# Substitutions in a minibinder against cytochrome c4

The target was cytochrome c4, an electron-carrying heme protein from Gammaproteobacteria. Its site combined two helical stretches with an adjoining loop, and a 78-residue minibinder faced it with two helices.

Target sequence: MNFKSLLALFGLTVGLNATAIAADLKAGEETAGAICAGCHMPDGNSVVDMFPKLAGQHAQYLTKQLKDYKSGARTDDTMTGMAATLATDDDIENVAAFFASKEGTVATADDAKVALGKAIYRGGNTTTHLPACMGCHGTNGSGNPAAKFPALAGQHATYTINQLNAFRDGKRANDSNHMMRFVANKMTVAEIEAVANYIAQLK

Starting binder sequence: GEAEFAAMLAKLLKKIKVVSAKNVKAQEKLKKDPGNKALQAELMNYFAQMKPLVKSFAYYARRYERARRERIARGEPP

This is the structural model for those sequences.
Amino acid sequence: MNFKSLLALFGLTVGLNATAIAADLKAGEETAGAICAGCHMPDGNSVVDMFPKLAGQHAQYLTKQLKDYKSGARTDDTMTGMAATLATDDDIENVAAFFASKEGTVATADDAKVALGKAIYRGGNTTTHLPACMGCHGTNGSGNPAAKFPALAGQHATYTINQLNAFRDGKRANDSNHMMRFVANKMTVAEIEAVANYIAQLK
Amino acid sequence: GEAEFAAMLAKLLKKIKVVSAKNVKAQEKLKKDPGNKALQAELMNYFAQMKPLVKSFAYYARRYERARRERIARGEPP
């Protein structure tokens, strides 16, 4: 009789611990709607191509980027201040989980650039030793959440170009082991533009 | 001090939320009419308003955190 009561108490304690670990999608939605939506839209499918789509992006990647903005490891005139409005790690994790739960849409691509972009994305450039993008970001641009390699599929070409240029120029330097700076430094302007347009229409 | 920085942060956050809501409305309209140059200009104006607000927020957030750390280092309660 008392043995069943002890199991109920243990079960309740376990349930409370599990709840305390899980991200709060409702709190994340509220924060996203109040603060993030002005640039990224409420669902994370930004309309303006200089602002990244966040819908369907990995929560682990988003969490890292927000922490890197707050710490100064990544800087941007706008996002540094926006990340500062997220007072706690829970605030960051909640909004990251919220956008990760949204379904991403594709962006506009310049069709004339897509064929070269596909070739670079899948095969790199053996002459310049540019590695294929799909080795880390996946054949379909799905990325890798555990490694914090972002999903790329459907991202605005302008945003992708701006980030590849920022890595190449050293203005973005929050990449682990210099991986993206190494990649971007081997790319030409034409290759950057081409791969960004392939990525934009990638599903 | 810490209390003054917290008050400034609350004021800036309220302004940021207002501008964010206007940006959402402008982007929703632009999504339905992508070539509308007046809507594009309206959206860029709201973004221009946002930029100094978030810069000021980052400035006062650093000052607030420093003042909070110094208070804790002195052993003082919140």

On the target, the helical stretches were G33 to H40 and T78 to T85, and the loop contacts lay between M41 and F51. All structures were modelled, so every effect on binding is a prediction rather than a measurement. Each candidate was built on and compared with the baseline, meaning the best design at that point.

1. If K17A+K31R was made, the binder was predicted to bind the target worse. In the starting design, these helix 1 lysines lay against target A34 and V47, respectively. The candidate had no reliable pose, and the loss could not be assigned to either substitution alone. Neither was kept.

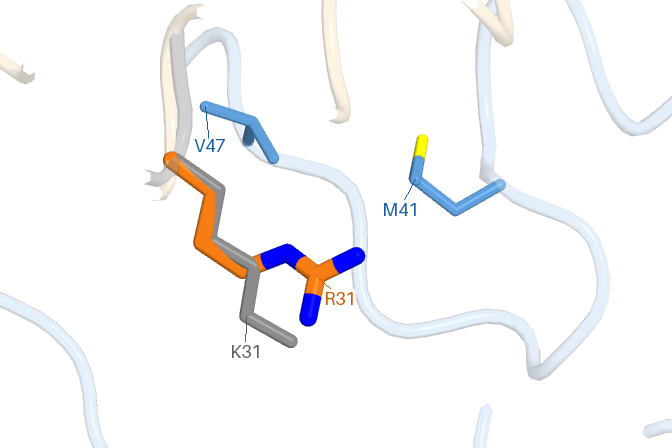
K31R is shown near target M41 and V47, with the old side chain in gray, the new one in orange and target residues in blue. Dashes in these pictures mark polar contacts in a single prediction; a bond that most other predictions lack is treated as absent in the text.

2. Change: S20V. Predicted effect on the binder's hold on the target: looser. Binder S20, on helix 1, had hydrogen-bonded to the backbone of target I35 and G38. A valine side chain cannot make such bonds, which probably explained why the model found no convincing placement for this candidate. Serine stayed.

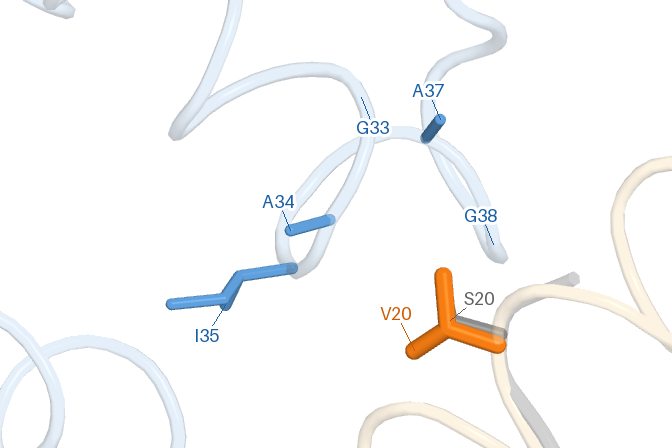
S20V is shown with target G33, A34, I35, A37 and G38.

3. Against the target, F47T made for a worse binder in the prediction. Binder F47, on helix 2, had nestled against target C39, F51 and T78, touching all three parts of the site. The candidate's pose was uncertain, but the small, polar threonine was presumably unable to cover the same surface. It was dropped.

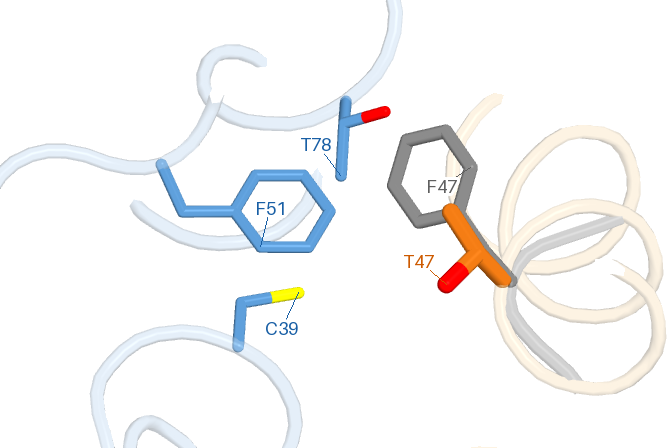
F47T is shown laid onto the earlier design's pose, with target C39, F51 and T78.

4. E28G+F47M was expected to weaken binding. Binder E28, on helix 1, had only grazed target M41, whereas binder F47 had rested against target C39, F51 and T78. No dependable pose emerged. Glycine might have destabilized the helix, and flexible methionine might have stood in poorly for a flat ring, but the two effects were not separated. The baseline was unchanged.

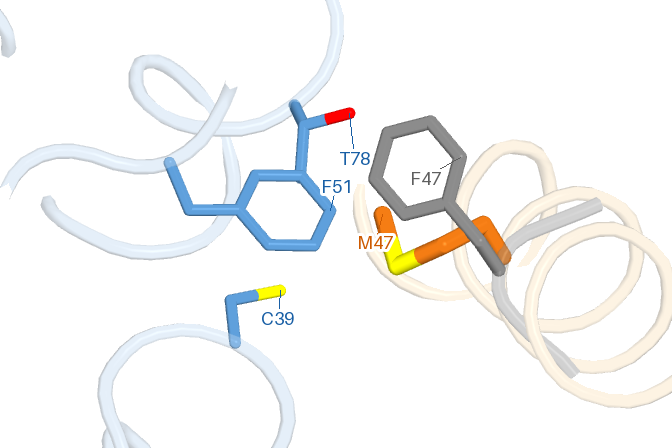
F47M is shown with target C39, F51 and T78.

5. Once S20V+A58L was made, the binder was predicted to grip the target more loosely than the baseline did. Binder A58, on helix 2, had made only glancing contact with target G81 and A84, while valine again removed the hydroxyl that bonded to the target backbone. The complex could not be modelled with confidence. Because S20V alone had done the same, this said little about A58L, and both were discarded.

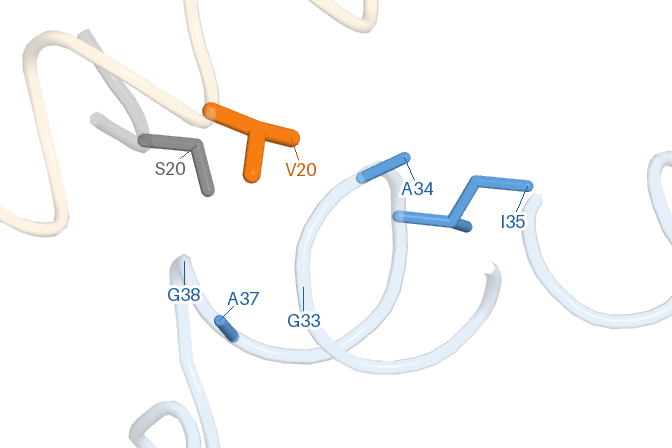
S20V, one of the paired substitutions, is shown with target G33, A34, I35, A37 and G38.

6. If K51R was made, the binder was predicted to bind the target about equally well. Binder K51, on helix 2, had formed a salt bridge with target D77. Arginine kept the positive charge but only brushed target D77 and T78, suggesting that the bridge contributed little. Lysine remained in the baseline.

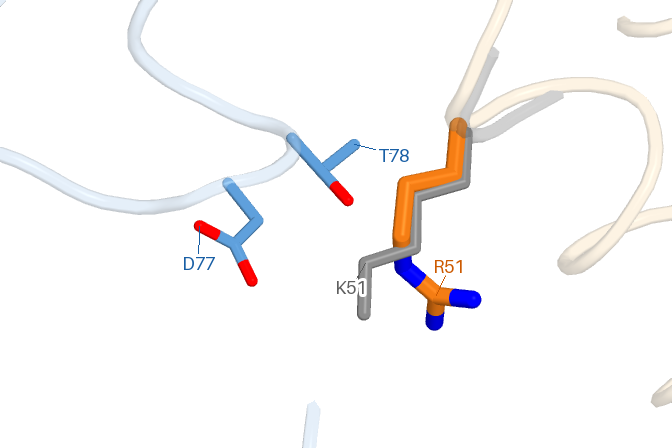
K51R is shown with target D77 and T78.

7. Change: M50V. Computed effect on the binder's hold: neither tighter nor looser. Binder M50, on helix 2, had leaned on target M82, and the shorter valine made no consistent target contact. Binder S20 also lost its hydrogen bond to the backbone of target I35. The contacts did not explain why these losses cost so little. The substitution was not carried forward.

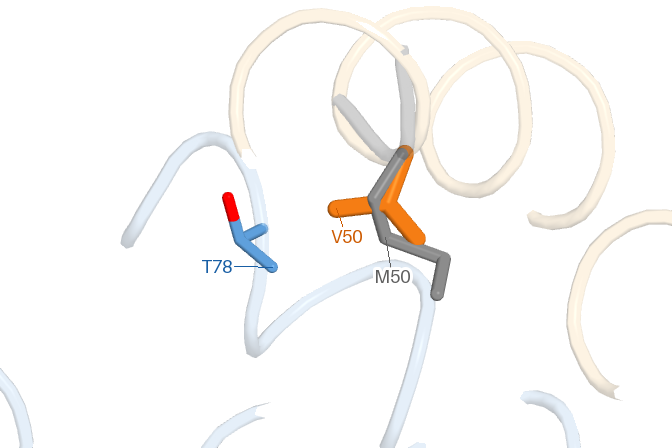
M50V is shown near target T78, with the old binder laid onto the new pose.

8. K17I was expected to weaken binding. Binder K17 had lain against target A34, and with isoleucine the binder could not be placed reliably. Together with the K17A+K31R result, this suggested that the position suited lysine's long, flexible chain or its charge better than a shorter nonpolar group. Lysine was retained.

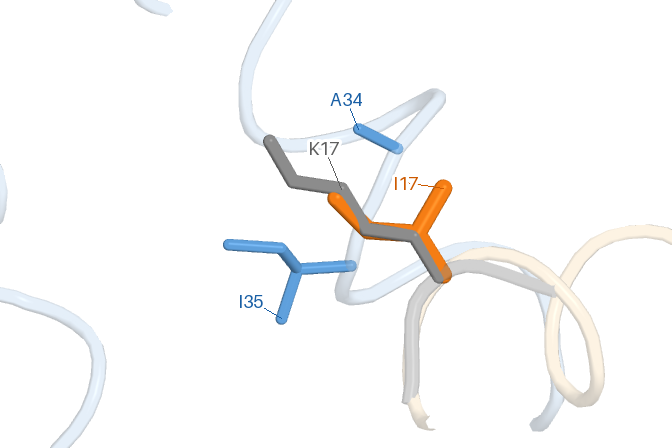
K17I is shown with target A34 and I35.

9. Against the target, S20N made for a far better binder in the prediction. Serine had hydrogen-bonded to the backbone of target I35 and G38. Asparagine bonded to the backbone of target G33, A34 and G38 and also sat snugly against A34 and I35. Its amide reaches farther than a hydroxyl and has separate donor and acceptor groups, which probably suited a stretch of backbone that valine could not bond to. This candidate became the baseline.

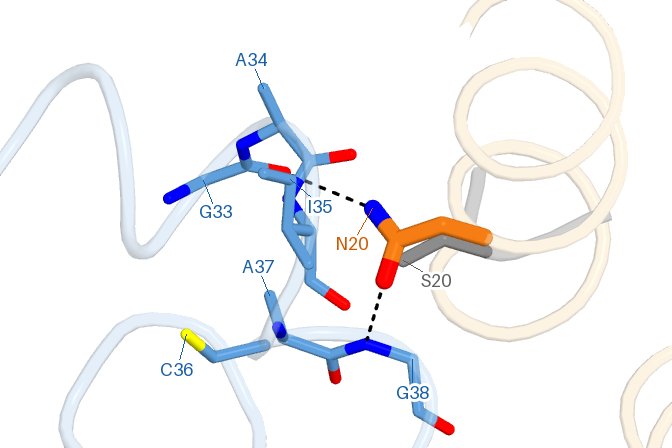
S20N is shown with the target stretch from G33 to G38.

10. Once Q27E was made, the binder was predicted to grip the target more loosely than the new baseline did. Binder Q27, on helix 1, had hydrogen-bonded to the backbone of target G38 and touched M41. Glutamate contacted target C39, M41 and V47 but made no such bond, and binder M44 gained contact with target M50. The added packing apparently did not make up for replacing a hydrogen-bond donor with a negative charge. Glutamine stayed.

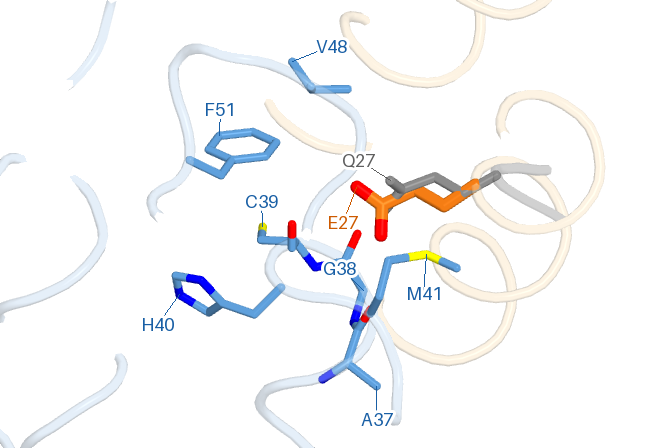
Q27E is shown with target A37 to M41, V48 and F51.

11. If E28M+A58L was made, the binder was predicted to bind the target better. On helix 1, E28 had only skimmed target M41 and P42, while methionine settled against P42. On helix 2, A58 had scarcely reached target G81 and A84, while leucine rested on T80. Both nonpolar side chains plausibly firmed up loose edges of the interface, though neither could be credited alone. Both joined S20N in the baseline.

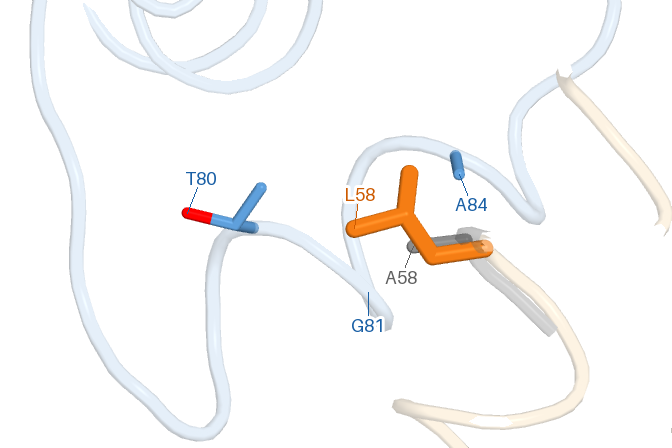
A58L is shown with target T80, G81 and A84.

12. Change: L13G. Predicted effect on the binder's hold: much looser. Binder L13, on helix 1, had pressed against target T85, and glycine kept no lasting contact. A new hydrogen bond from binder Q27 to the backbone of target V47 did not compensate. Lost hydrophobic packing and glycine's tendency to destabilize helices were both plausible causes. Leucine was kept.

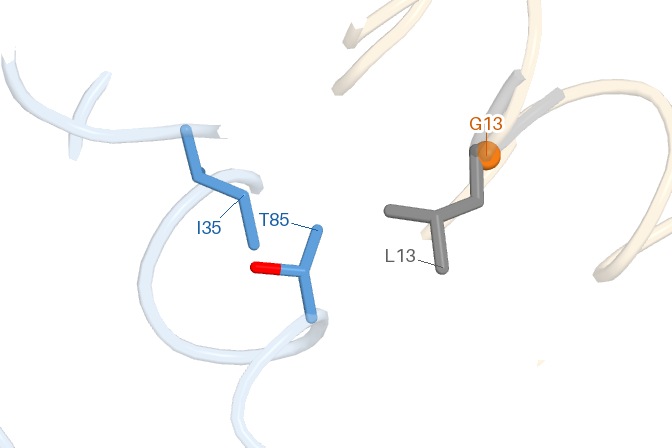
L13G is shown with target I35 and T85.

13. Against the target, L43Y made for a better binder as modelled. Leucine at this helix 2 position had hardly reached target V48. Tyrosine lay against target V48 and F51 and hydrogen-bonded to the backbone of G38. Binder Q27 also gained bonds to the backbone of target C39 and V47, along with packing against V47, although binder F47 lost contact with target V48. The longer, hydroxyl-tipped ring seemed to bridge a gap that leucine had left open. L43Y entered the baseline.

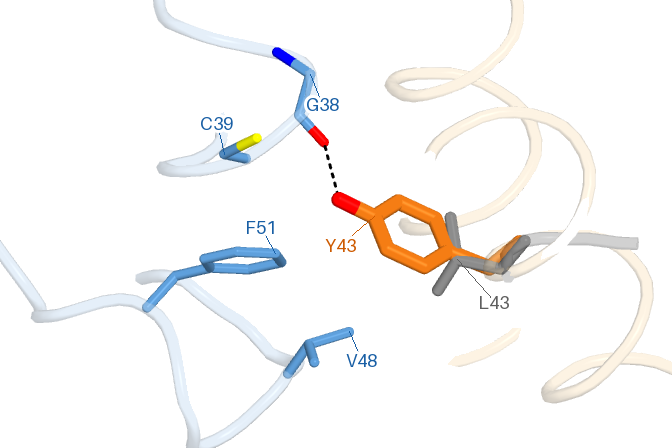
L43Y is shown with target G38, C39, V48 and F51.

14. V54S was expected to leave binding about as it was. Binder V54, on helix 2, had sat against target T78, G81 and M82. Serine still touched T78 and M82 and hydrogen-bonded to their backbone, while binder K55 gained contact with target D77. The polar gains may simply have offset the loss of nonpolar surface. The baseline kept valine.

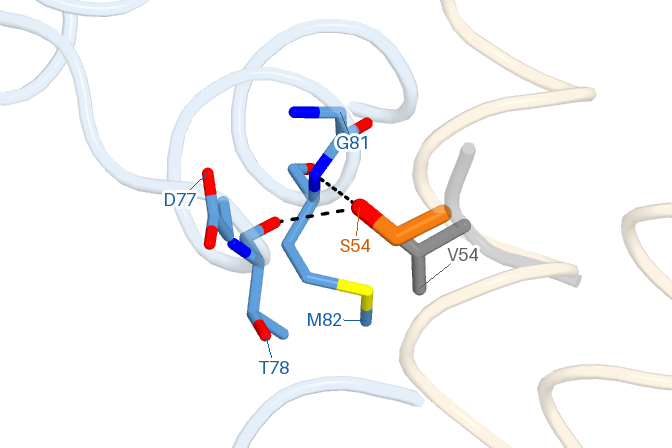
V54S is shown with target D77, T78, G81 and M82.

15. Once V54Q was made, the binder was predicted to grip the target about as tightly as the baseline did. Glutamine preserved valine's contacts with target T78, G81 and M82 and added hydrogen bonds to the backbone of D77 and G81. Binder I16, however, lost contact with target M82. As with serine, the new bonds may only have repaid the cost of taking a polar group out of water. V54Q was not adopted.

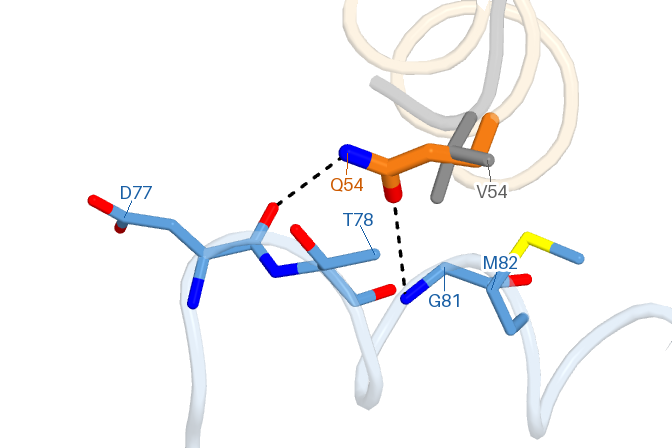
V54Q is shown with target D77, T78, G81 and M82.

16. If F47Q was made, the binder was predicted to bind the target far worse. Phenylalanine had spanned target C39, F51 and T78, whereas glutamine retained only the F51 contact. Read alongside the threonine and methionine candidates, this pointed to a need for a broad, rigid hydrophobic ring at binder position 47. Phenylalanine stayed.

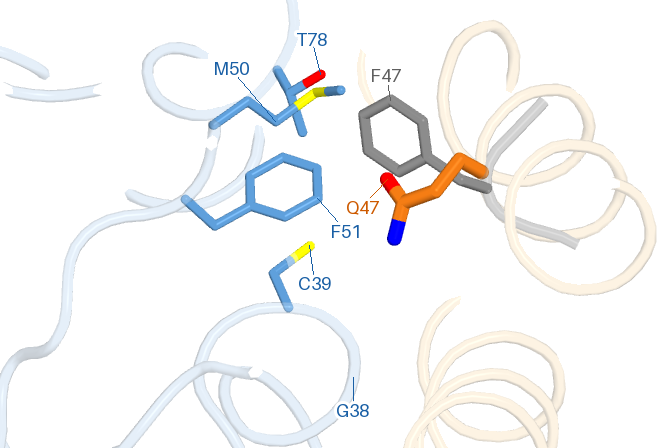
F47Q is shown with target G38, C39, M50, F51 and T78.

The best design overall was candidate 13, which carried S20N+E28M+L43Y+A58L. It was predicted to bind far better than the starting design, and its interface was modelled with confidence.

Final binder sequence: GEAEFAAMLAKLLKKIKVVNAKNVKAQMKLKKDPGNKALQAEYMNYFAQMKPLVKSFLYYARRYERARRERIARGEPP

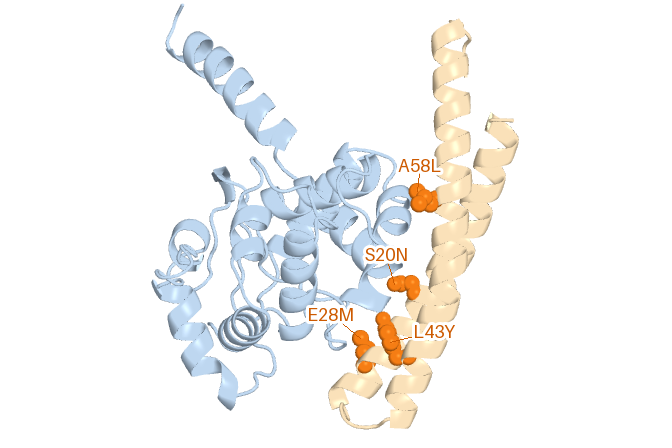
The whole final complex is shown with the target in pale blue, the binder in pale orange and the side chains that differ from the start as orange spheres.

The predictions favored a binder that offered hydrogen bonds to the target backbone around G38 and aromatic packing beside it. On the binder, that meant neutral amides at N20 and Q27, a hydroxyl-bearing ring at Y43, and a hydrophobic ring at F47 against target C39, F51 and T78. Around this center, they favored leucine at binder position 13, lysine at 17, and the nonpolar pair M28 and L58 against target P42 and T80. Binder positions 50, 51 and 54 tolerated the substitutions tried, and extra hydrogen bonds from 54 brought no predicted gain. The choices to avoid, by the same predictions, were glycine at binder position 13, isoleucine at 17, valine at 20, glutamate at 27 and loss of the ring at 47.